Fitting a minibinder to a helical face of YncB

How should a small protein cover a surface where oily and charged side chains lie side by side? Nonpolar groups gain from being shielded from water, while charged groups pay for losing it unless they find a partner. That was the problem posed by a helical site on endonuclease YncB, a member of the thermonuclease family from Thiohalomonas denitrificans.

The target sequence was: MVANAFHRMLFRWVVLLSLLFGSGVYAQSFGGLGFVRDDGSIGVGNRTVYLWGIHIPLEDETCFTFMRPVRCGPRPVLALSLKVEGFIRCRTMDTRPDGSIEAQCMTDGAPFAEGEDLASFLLKNGWAMARPEAPFEYHAQERVARHRNIGIWGIPQASRPGAPNR

The starting design, a minibinder of 78 residues, was: MELKDFAEKLKEYKERFENGDMDAEELLDAIKDNFKDLDDVDEVIAELIDDFDDDDDDAELAIELFEEYLEFKLKKQQ

In silico complex, binder last:
């Protein structure tokens, strides 16, 4: 009789403690070598990662950001590929039905330097568009790139050696 | 300072800039100083505006950017 009552009281405390620990654990940080694919996803270990809060224009996609509709070309995904060097660290924001992950990912920082958010890098350089659900900071970075005609918002002069003046 | 106070200052600076009573350097310095004096400073936005040049194009961009920022933040406070 006493042993059963004590067991039930202890079990209730164990269940309550488990709820506290279980409900507080949504840490979805992971890291590894990043491998960028043609669809703008990043392979990190066994995970397929899409950068949360942005759209990366794909090579075949029609860009309406130029004076006339043209293919977006390979530069947005290429810019991501060149930026992803070595280890990246990602924080899961959502999981797609196919098991792929939407995440915010950062490069590793050098000593005395912070890493850079990959979505922010793409937005600031005009290689991505902020999605409606993105934080204002992503929209602000896109707005500056639009104003300065950077990347998909203009004609990048750095990608055309010997381009005519005008 | 509070967002409402920043909004009033931005409106004043915009009018003075458009009237020629402030140049781009004065406008940008005032916006940067006042934005960084907000009670809840957005560090990503603060870093973004630190890279602005002291020219009319970036002055106009800053006005537009911070008008949008205020619209967003004031709606969120409702």
């Amino acid at each position: 009789m006493v042993a059963n009552a004590f067991h039930r009281m202890l079990f209730r405390w164990v269940v309550l403690l488990s709820l506290l620990f279980g409900s507080g654990v949504y840490a979805q940080s992971f890291g590894g070598l990043g491998f960028v694919r043609d669809d703008g996803s990043i392979g990190v270990g066994n995970r397929t990662v899409y950068l949360w809060g942005i759209h990366i224009p794909l090579e075949d996609e029609t860009c309406f950001t130029f004076m006339r509709p043209v293919r977006c070309g390979p530069r947005p995904v290429l810019a991501l590929s060149l930026k992803v060097e070595g280890f990246i660290r990602c924080r899961t924001m959502d999981t797609r039905p196919d098991g792929s992950i939407e995440a915010q990912c950062m490069t590793d920082g050098a000593p005395f330097a912070e890493g850079e958010d990959l979505a922010s890098f793409l937005l600031k350089n005009g290689w991505a568009m902020a999605r409606p659900e993105a934080p204002f900071e992503y929209h602000a970075q896109e707005r500056v790139a639009r104003h300065r005609n950077i990347g998909i918002w203009g004609i990048p002069q750095a990608s055309r050696p010997g381009a005519p003046n005008r | 300072m509070e967002l409402k106070d920043f909004a009033e200052k931005l409106k004043e600076y915009k009018e003075r800039f458009e009237n020629g009573d402030m140049d781009a350097e004065e406008l940008l310095d005032a916006i940067k100083d006042n934005f960084k004096d907000l009670d809840d400073v957005d560090e990503v936005i603060a870093e973004l505006i630190d890279d602005f040049d002291d020219d009319d194009d970036d002055a106009e961009l800053a006005i537009e950017l911070f008008e949008e920022y205020l619209e967003f933040k004031l709606k969120k406070q409702q």

All the structures and binding outcomes here came from a model, and none was measured.

The target presented the nonpolar Phe136, Ala140 and Val144 among the polar or charged Glu137, Gln141, Arg143, His147 and Arg148, with Lys124 nearby. The binder met this face mainly with its third and fourth helices. Each design made one substitution in the template, meaning the best design up to that point, and was compared with it.

We begin in the binder's first helix with Arg16→Glu, which left computed binding about where it was. Neither side chain made steady contact with the target. The charge reversal apparently lay too far from the site to matter, and the starting design remained the template.

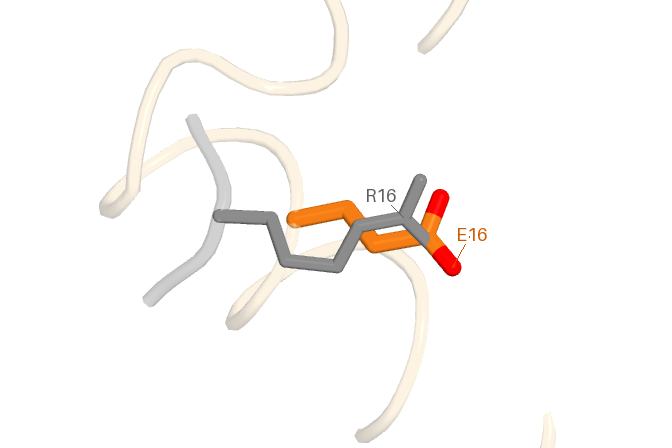
Arg16→Glu, with no target residue near enough to be drawn; in the close-ups the old side chain is gray, the new one orange and target residues blue. These views use one predicted model apiece and draw its polar contacts as dashes; a bond that most other predictions lack is treated as absent in the text.

With Glu68→Asp, in the fourth helix, the modelled interface improved. The glutamate had rested against the target's Phe136 and formed a salt bridge with its Arg143, and the aspartate did the same. The contacts alone therefore did not explain the gain. Aspartate is one methylene shorter, so it may have held the same ion pair with less flexibility to give up. This design became the template.

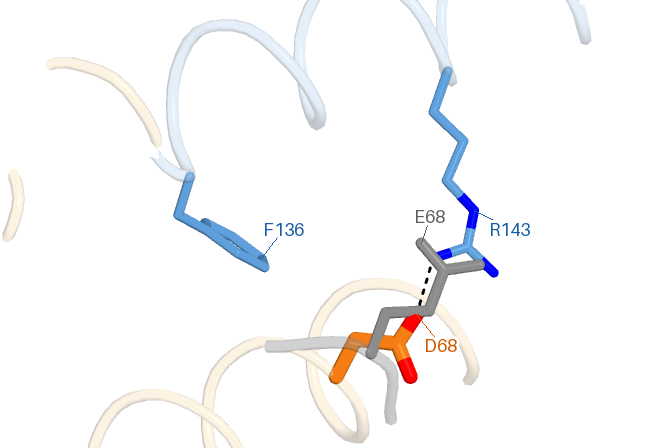
Glu68→Asp, shown with the target's Phe136 and Arg143.

Glu47→Arg, in the third helix, sent computed binding down. The glutamate had only grazed the target's Lys124, and the arginine found no steady partner, although the binder's Leu61 picked up a contact with Arg143. Charges act over a distance, so placing a positive group near a target lysine may have turned a mild attraction into a repulsion. The template kept Glu47.

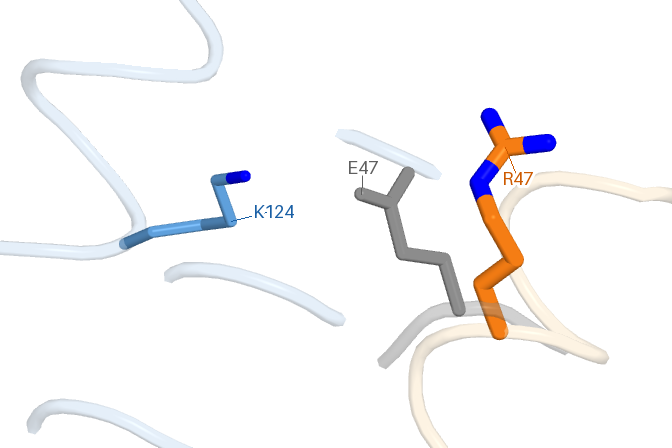
Glu47→Arg, shown with the target's Lys124.

The modelled interface deteriorated with Phe52→Gln, in the loop after the third helix. The aromatic ring had lain against the target's Val144, whereas the glutamine made no lasting contact. The binder also shifted: its Asp42 and Ile45 lost touch with Glu137, while its Leu65 gained contacts with Arg143 and Val144. The ring had probably helped to set the pose as well as covering a nonpolar patch, and it was retained.

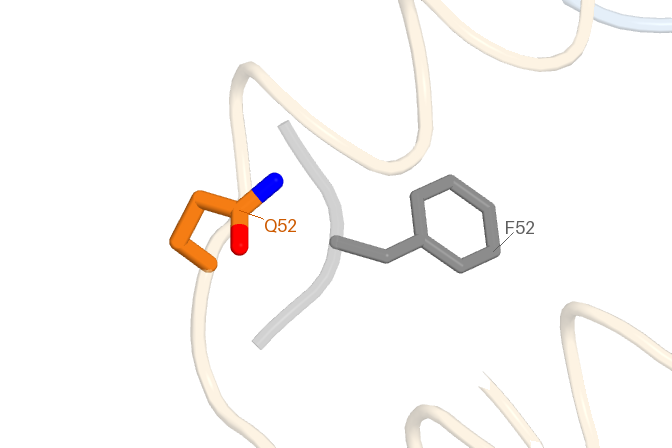
Phe52→Gln, with the old binder laid onto the new pose and no target residue close enough to be drawn.

Next door, Asp51→Gln lowered computed binding. In the template, this third-helix residue made a hydrogen bond involving the backbone with the target's Arg148, and that bond survived the substitution. What disappeared was a negative charge beside an arginine. Weaker electrostatic attraction was a plausible cause, though the contacts themselves showed no loss. Asp51 stayed.

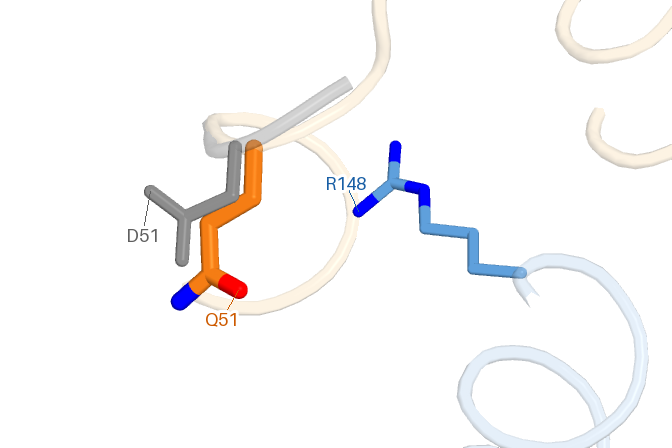
Asp51→Gln, shown with the target's Arg148.

For Leu48→Gln, also in the third helix, computed binding fell sharply. The leucine had nestled against the target's Ala140, Gln141 and Val144, in the middle of the site. Glutamine still reached Gln141 and Val144 but no longer touched Ala140. A polar amide is costly to bury and is shaped differently from leucine's branched hydrocarbon tip, which probably made it a poor match for this patch. The substitution was dropped.

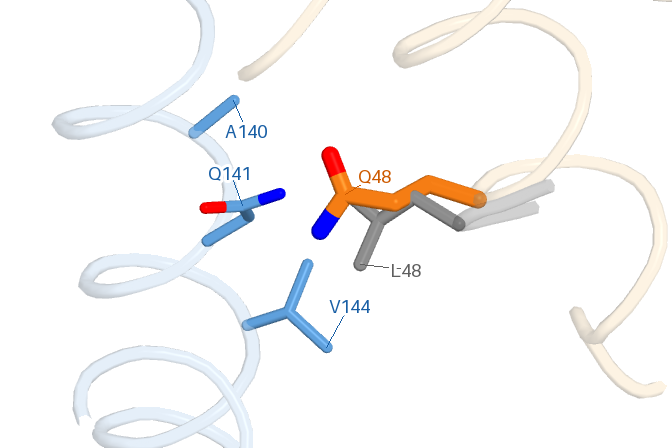
Leu48→Gln, shown with the target's Ala140, Gln141 and Val144.

On the fourth helix, Leu65→Gln made the modelled interface deteriorate severely. The leucine had sat against the target's Ala140. With glutamine the model could not place the binder reliably, so there were no new contacts to interpret. Alanine offers only a methyl group, and a close fit against it may have been what the leucine supplied. The template was unchanged.

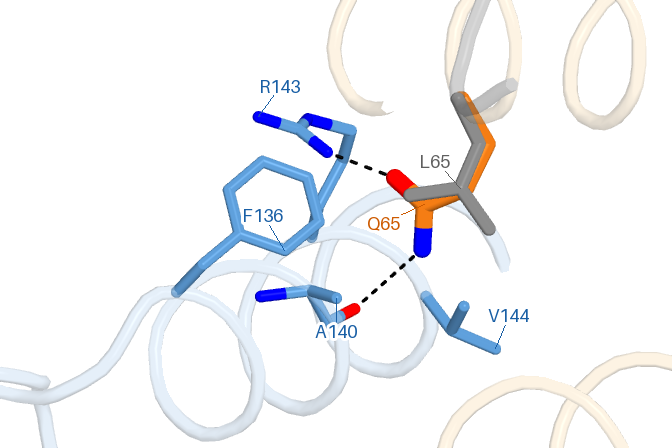
Leu65→Gln, shown with the target's Phe136, Ala140, Arg143 and Val144.

One residue earlier, Glu64→Gly made little difference to computed binding. The glutamate's salt bridge with the target's Arg143 vanished, and the glycine made a backbone hydrogen bond with that arginine instead. Perhaps the new bond compensated, or perhaps the binder's Asp68 already gave Arg143 the counter-charge it needed. A salt bridge seen in a structure need not contribute much. With nothing gained, the template kept Glu64.

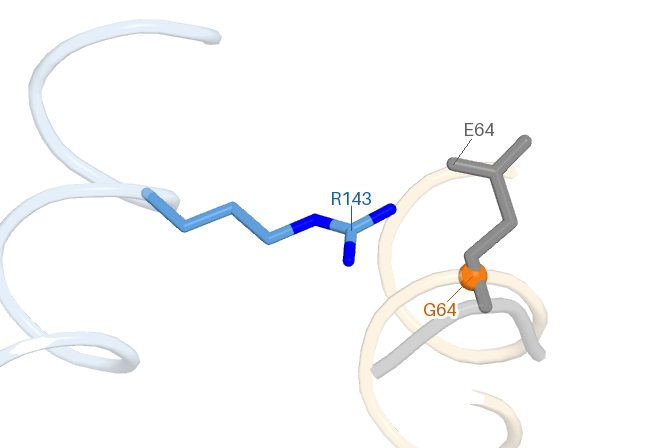
Glu64→Gly, shown with the target's Arg143.

Back in the third helix, Leu48→Asp drove computed binding far down. In place of leucine's packing against the target's Ala140, Gln141 and Val144, there was no pose that the model could settle on. A short, charged side chain would cover this patch poorly and would have to shed tightly held water to sit there. Like the glutamine result, this suggested a need for nonpolar bulk, and Leu48 remained.

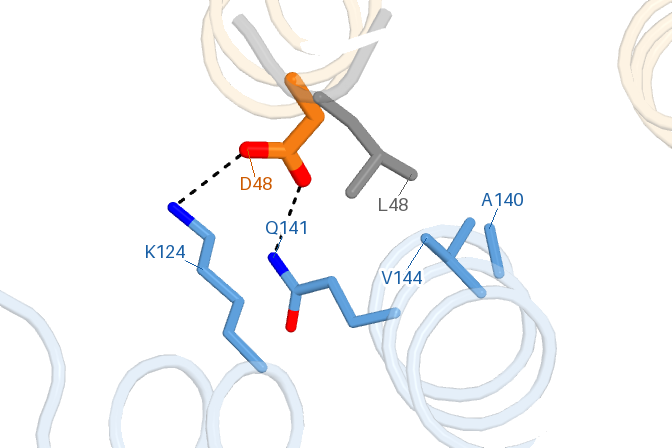
Leu48→Asp, shown with the target's Lys124, Ala140, Gln141 and Val144.

Leu65→Met, in the fourth helix, brought a large drop in computed binding. Methionine touched the target's Ala140 just as leucine had, so no lost contact accounted for it. Since both polar glutamine and nonpolar methionine fared so badly, hydrophobicity alone seemed insufficient. Both are unbranched and flexible, and the position may have depended on leucine's compact shape, either against the target or within the binder's own fold. The leucine was kept.

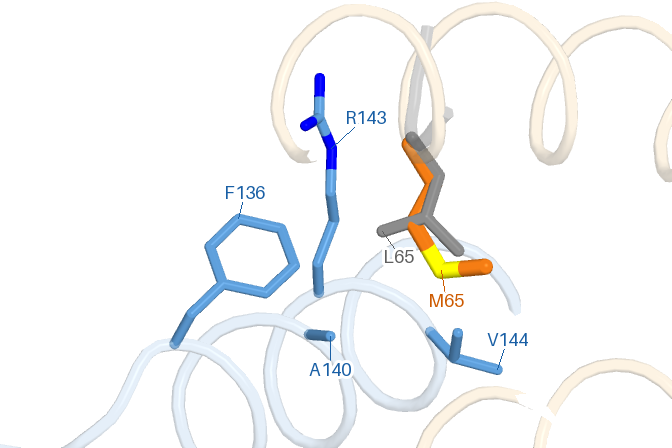
Leu65→Met, shown with the target's Phe136, Ala140, Arg143 and Val144.

The modelled interface deteriorated with Leu48→Met, though less than with glutamine or aspartate at this position. Methionine preserved the contacts with the target's Ala140, Gln141 and Val144, and the binder's Leu61 gained one with Arg143. Taken together, the variants suggested that nonpolar character mattered most here, with leucine's branched shape adding something further. Again the template stood.

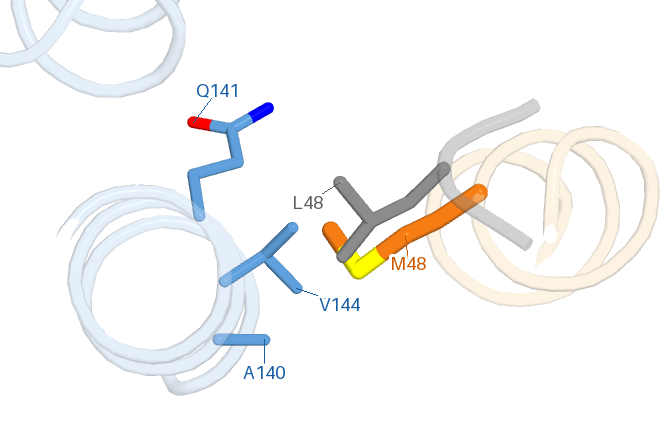
Leu48→Met, shown with the target's Ala140, Gln141 and Val144.

A helical turn away, Ile45→Asn took computed binding down steeply. The isoleucine had leaned on the target's Phe136 and Glu137, while asparagine touched only Phe136. Elsewhere, the binder's Asp57 gained a hydrogen bond and packing with His147, and its Leu65 met Arg143, but these did not make up the loss. A small amide was probably poor cover for an aromatic ring and the hydrocarbon stem of a glutamate. Ile45 stayed in place.

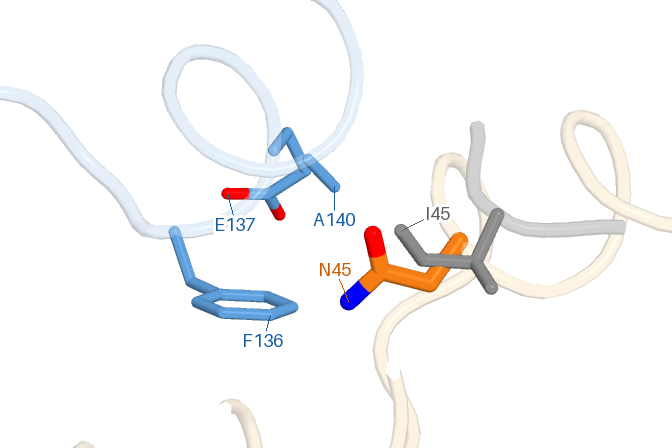
Ile45→Asn, shown with the target's Phe136, Glu137 and Ala140.

Phe72→Val, toward the end of the fourth helix, sent computed binding up. The smaller valine still rested on the target's Phe136, as the phenylalanine had, and the binder's neighboring Lys73 now formed a salt bridge with Glu137. Removing the bulky ring may have let this end of the helix settle so that the lysine could reach its partner. The design, carrying Asp68 and Val72, became the template.

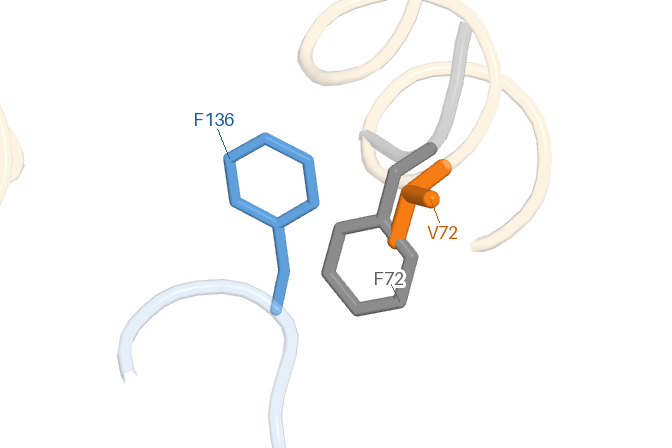
Phe72→Val, shown with the target's Phe136.

Against that template, computed binding went down with Glu47→Lys. The glutamate's glancing contact with the target's Lys124 gave way to a salt bridge between the new lysine and the target's Glu114, yet the added ion pair did not pay off. Both positive residues tried here had now done worse than glutamate, consistent with a preference for negative charge near Lys124. Glu47 was retained.

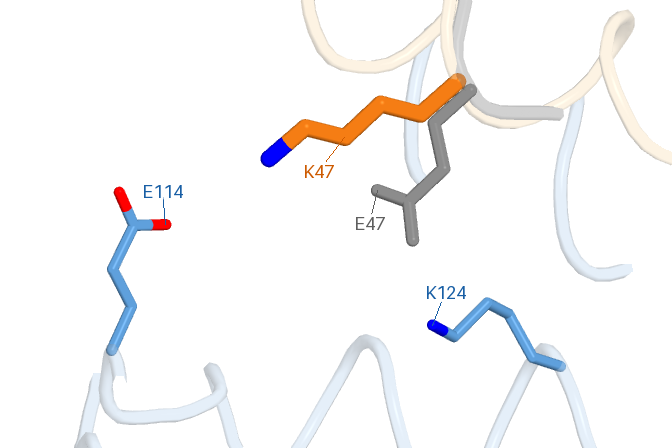
Glu47→Lys, shown with the target's Glu114 and Lys124.

In the second helix, Glu25→Lys left the modelled interface essentially as good as before. Neither residue had a lasting contact with the target. As at position 16, reversing a charge away from the site seemed to have little consequence, and the substitution was not carried forward.

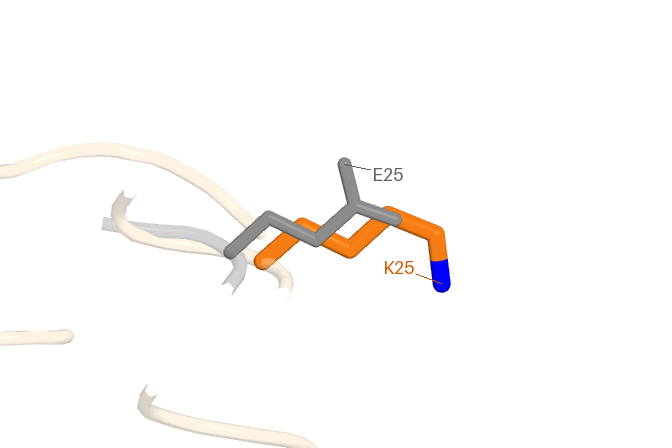
Glu25→Lys, with no target residue near enough to be drawn.

The best design overall was therefore Glu68→Asp/Phe72→Val. Its computed binding was far above that of the starting design, and its interface was predicted with confidence.

Its sequence was: MELKDFAEKLKEYKERFENGDMDAEELLDAIKDNFKDLDDVDEVIAELIDDFDDDDDDAELAIELFEDYLEVKLKKQQ

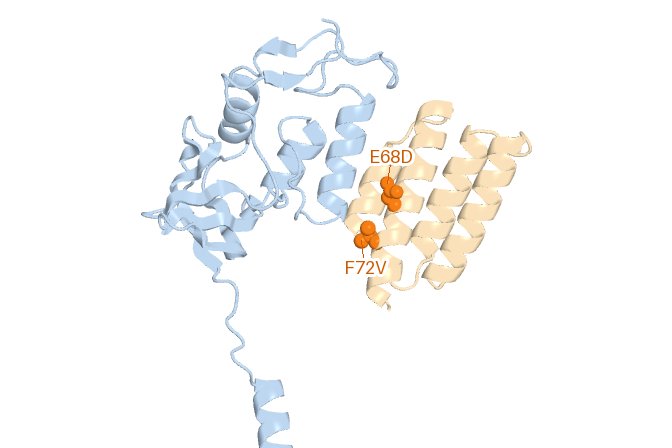
The whole final complex, with the target in pale blue, the binder in pale orange and the side chains that differ from the start as orange spheres.

So what did this target want? The predictions favored a nonpolar center, with the binder's Ile45, Leu48, Phe52 and Leu65 covering the target's Phe136, Ala140 and Val144. Polar replacements were costly at each of these positions, and at 48 and 65 even methionine fell short of branched leucine. Beside Phe136, they favored a compact valine over phenylalanine at binder position 72, accompanied by a salt bridge from Lys73 to the target's Glu137. The binder's Val44, Leu61 and Tyr69 also packed against the site, but were never varied.

Around that center, the predictions favored acidic binder residues facing the target's positive charges: the short Asp68 at Arg143, Asp51 at Arg148, where the untested Asp58 also paired, and Glu47 near Lys124. Positions 16, 25 and 64 tolerated the substitutions tried. The things to avoid, on this computed evidence, were polar or unbranched side chains in the center, a positive charge at position 47, and the loss of the negative charge at position 51.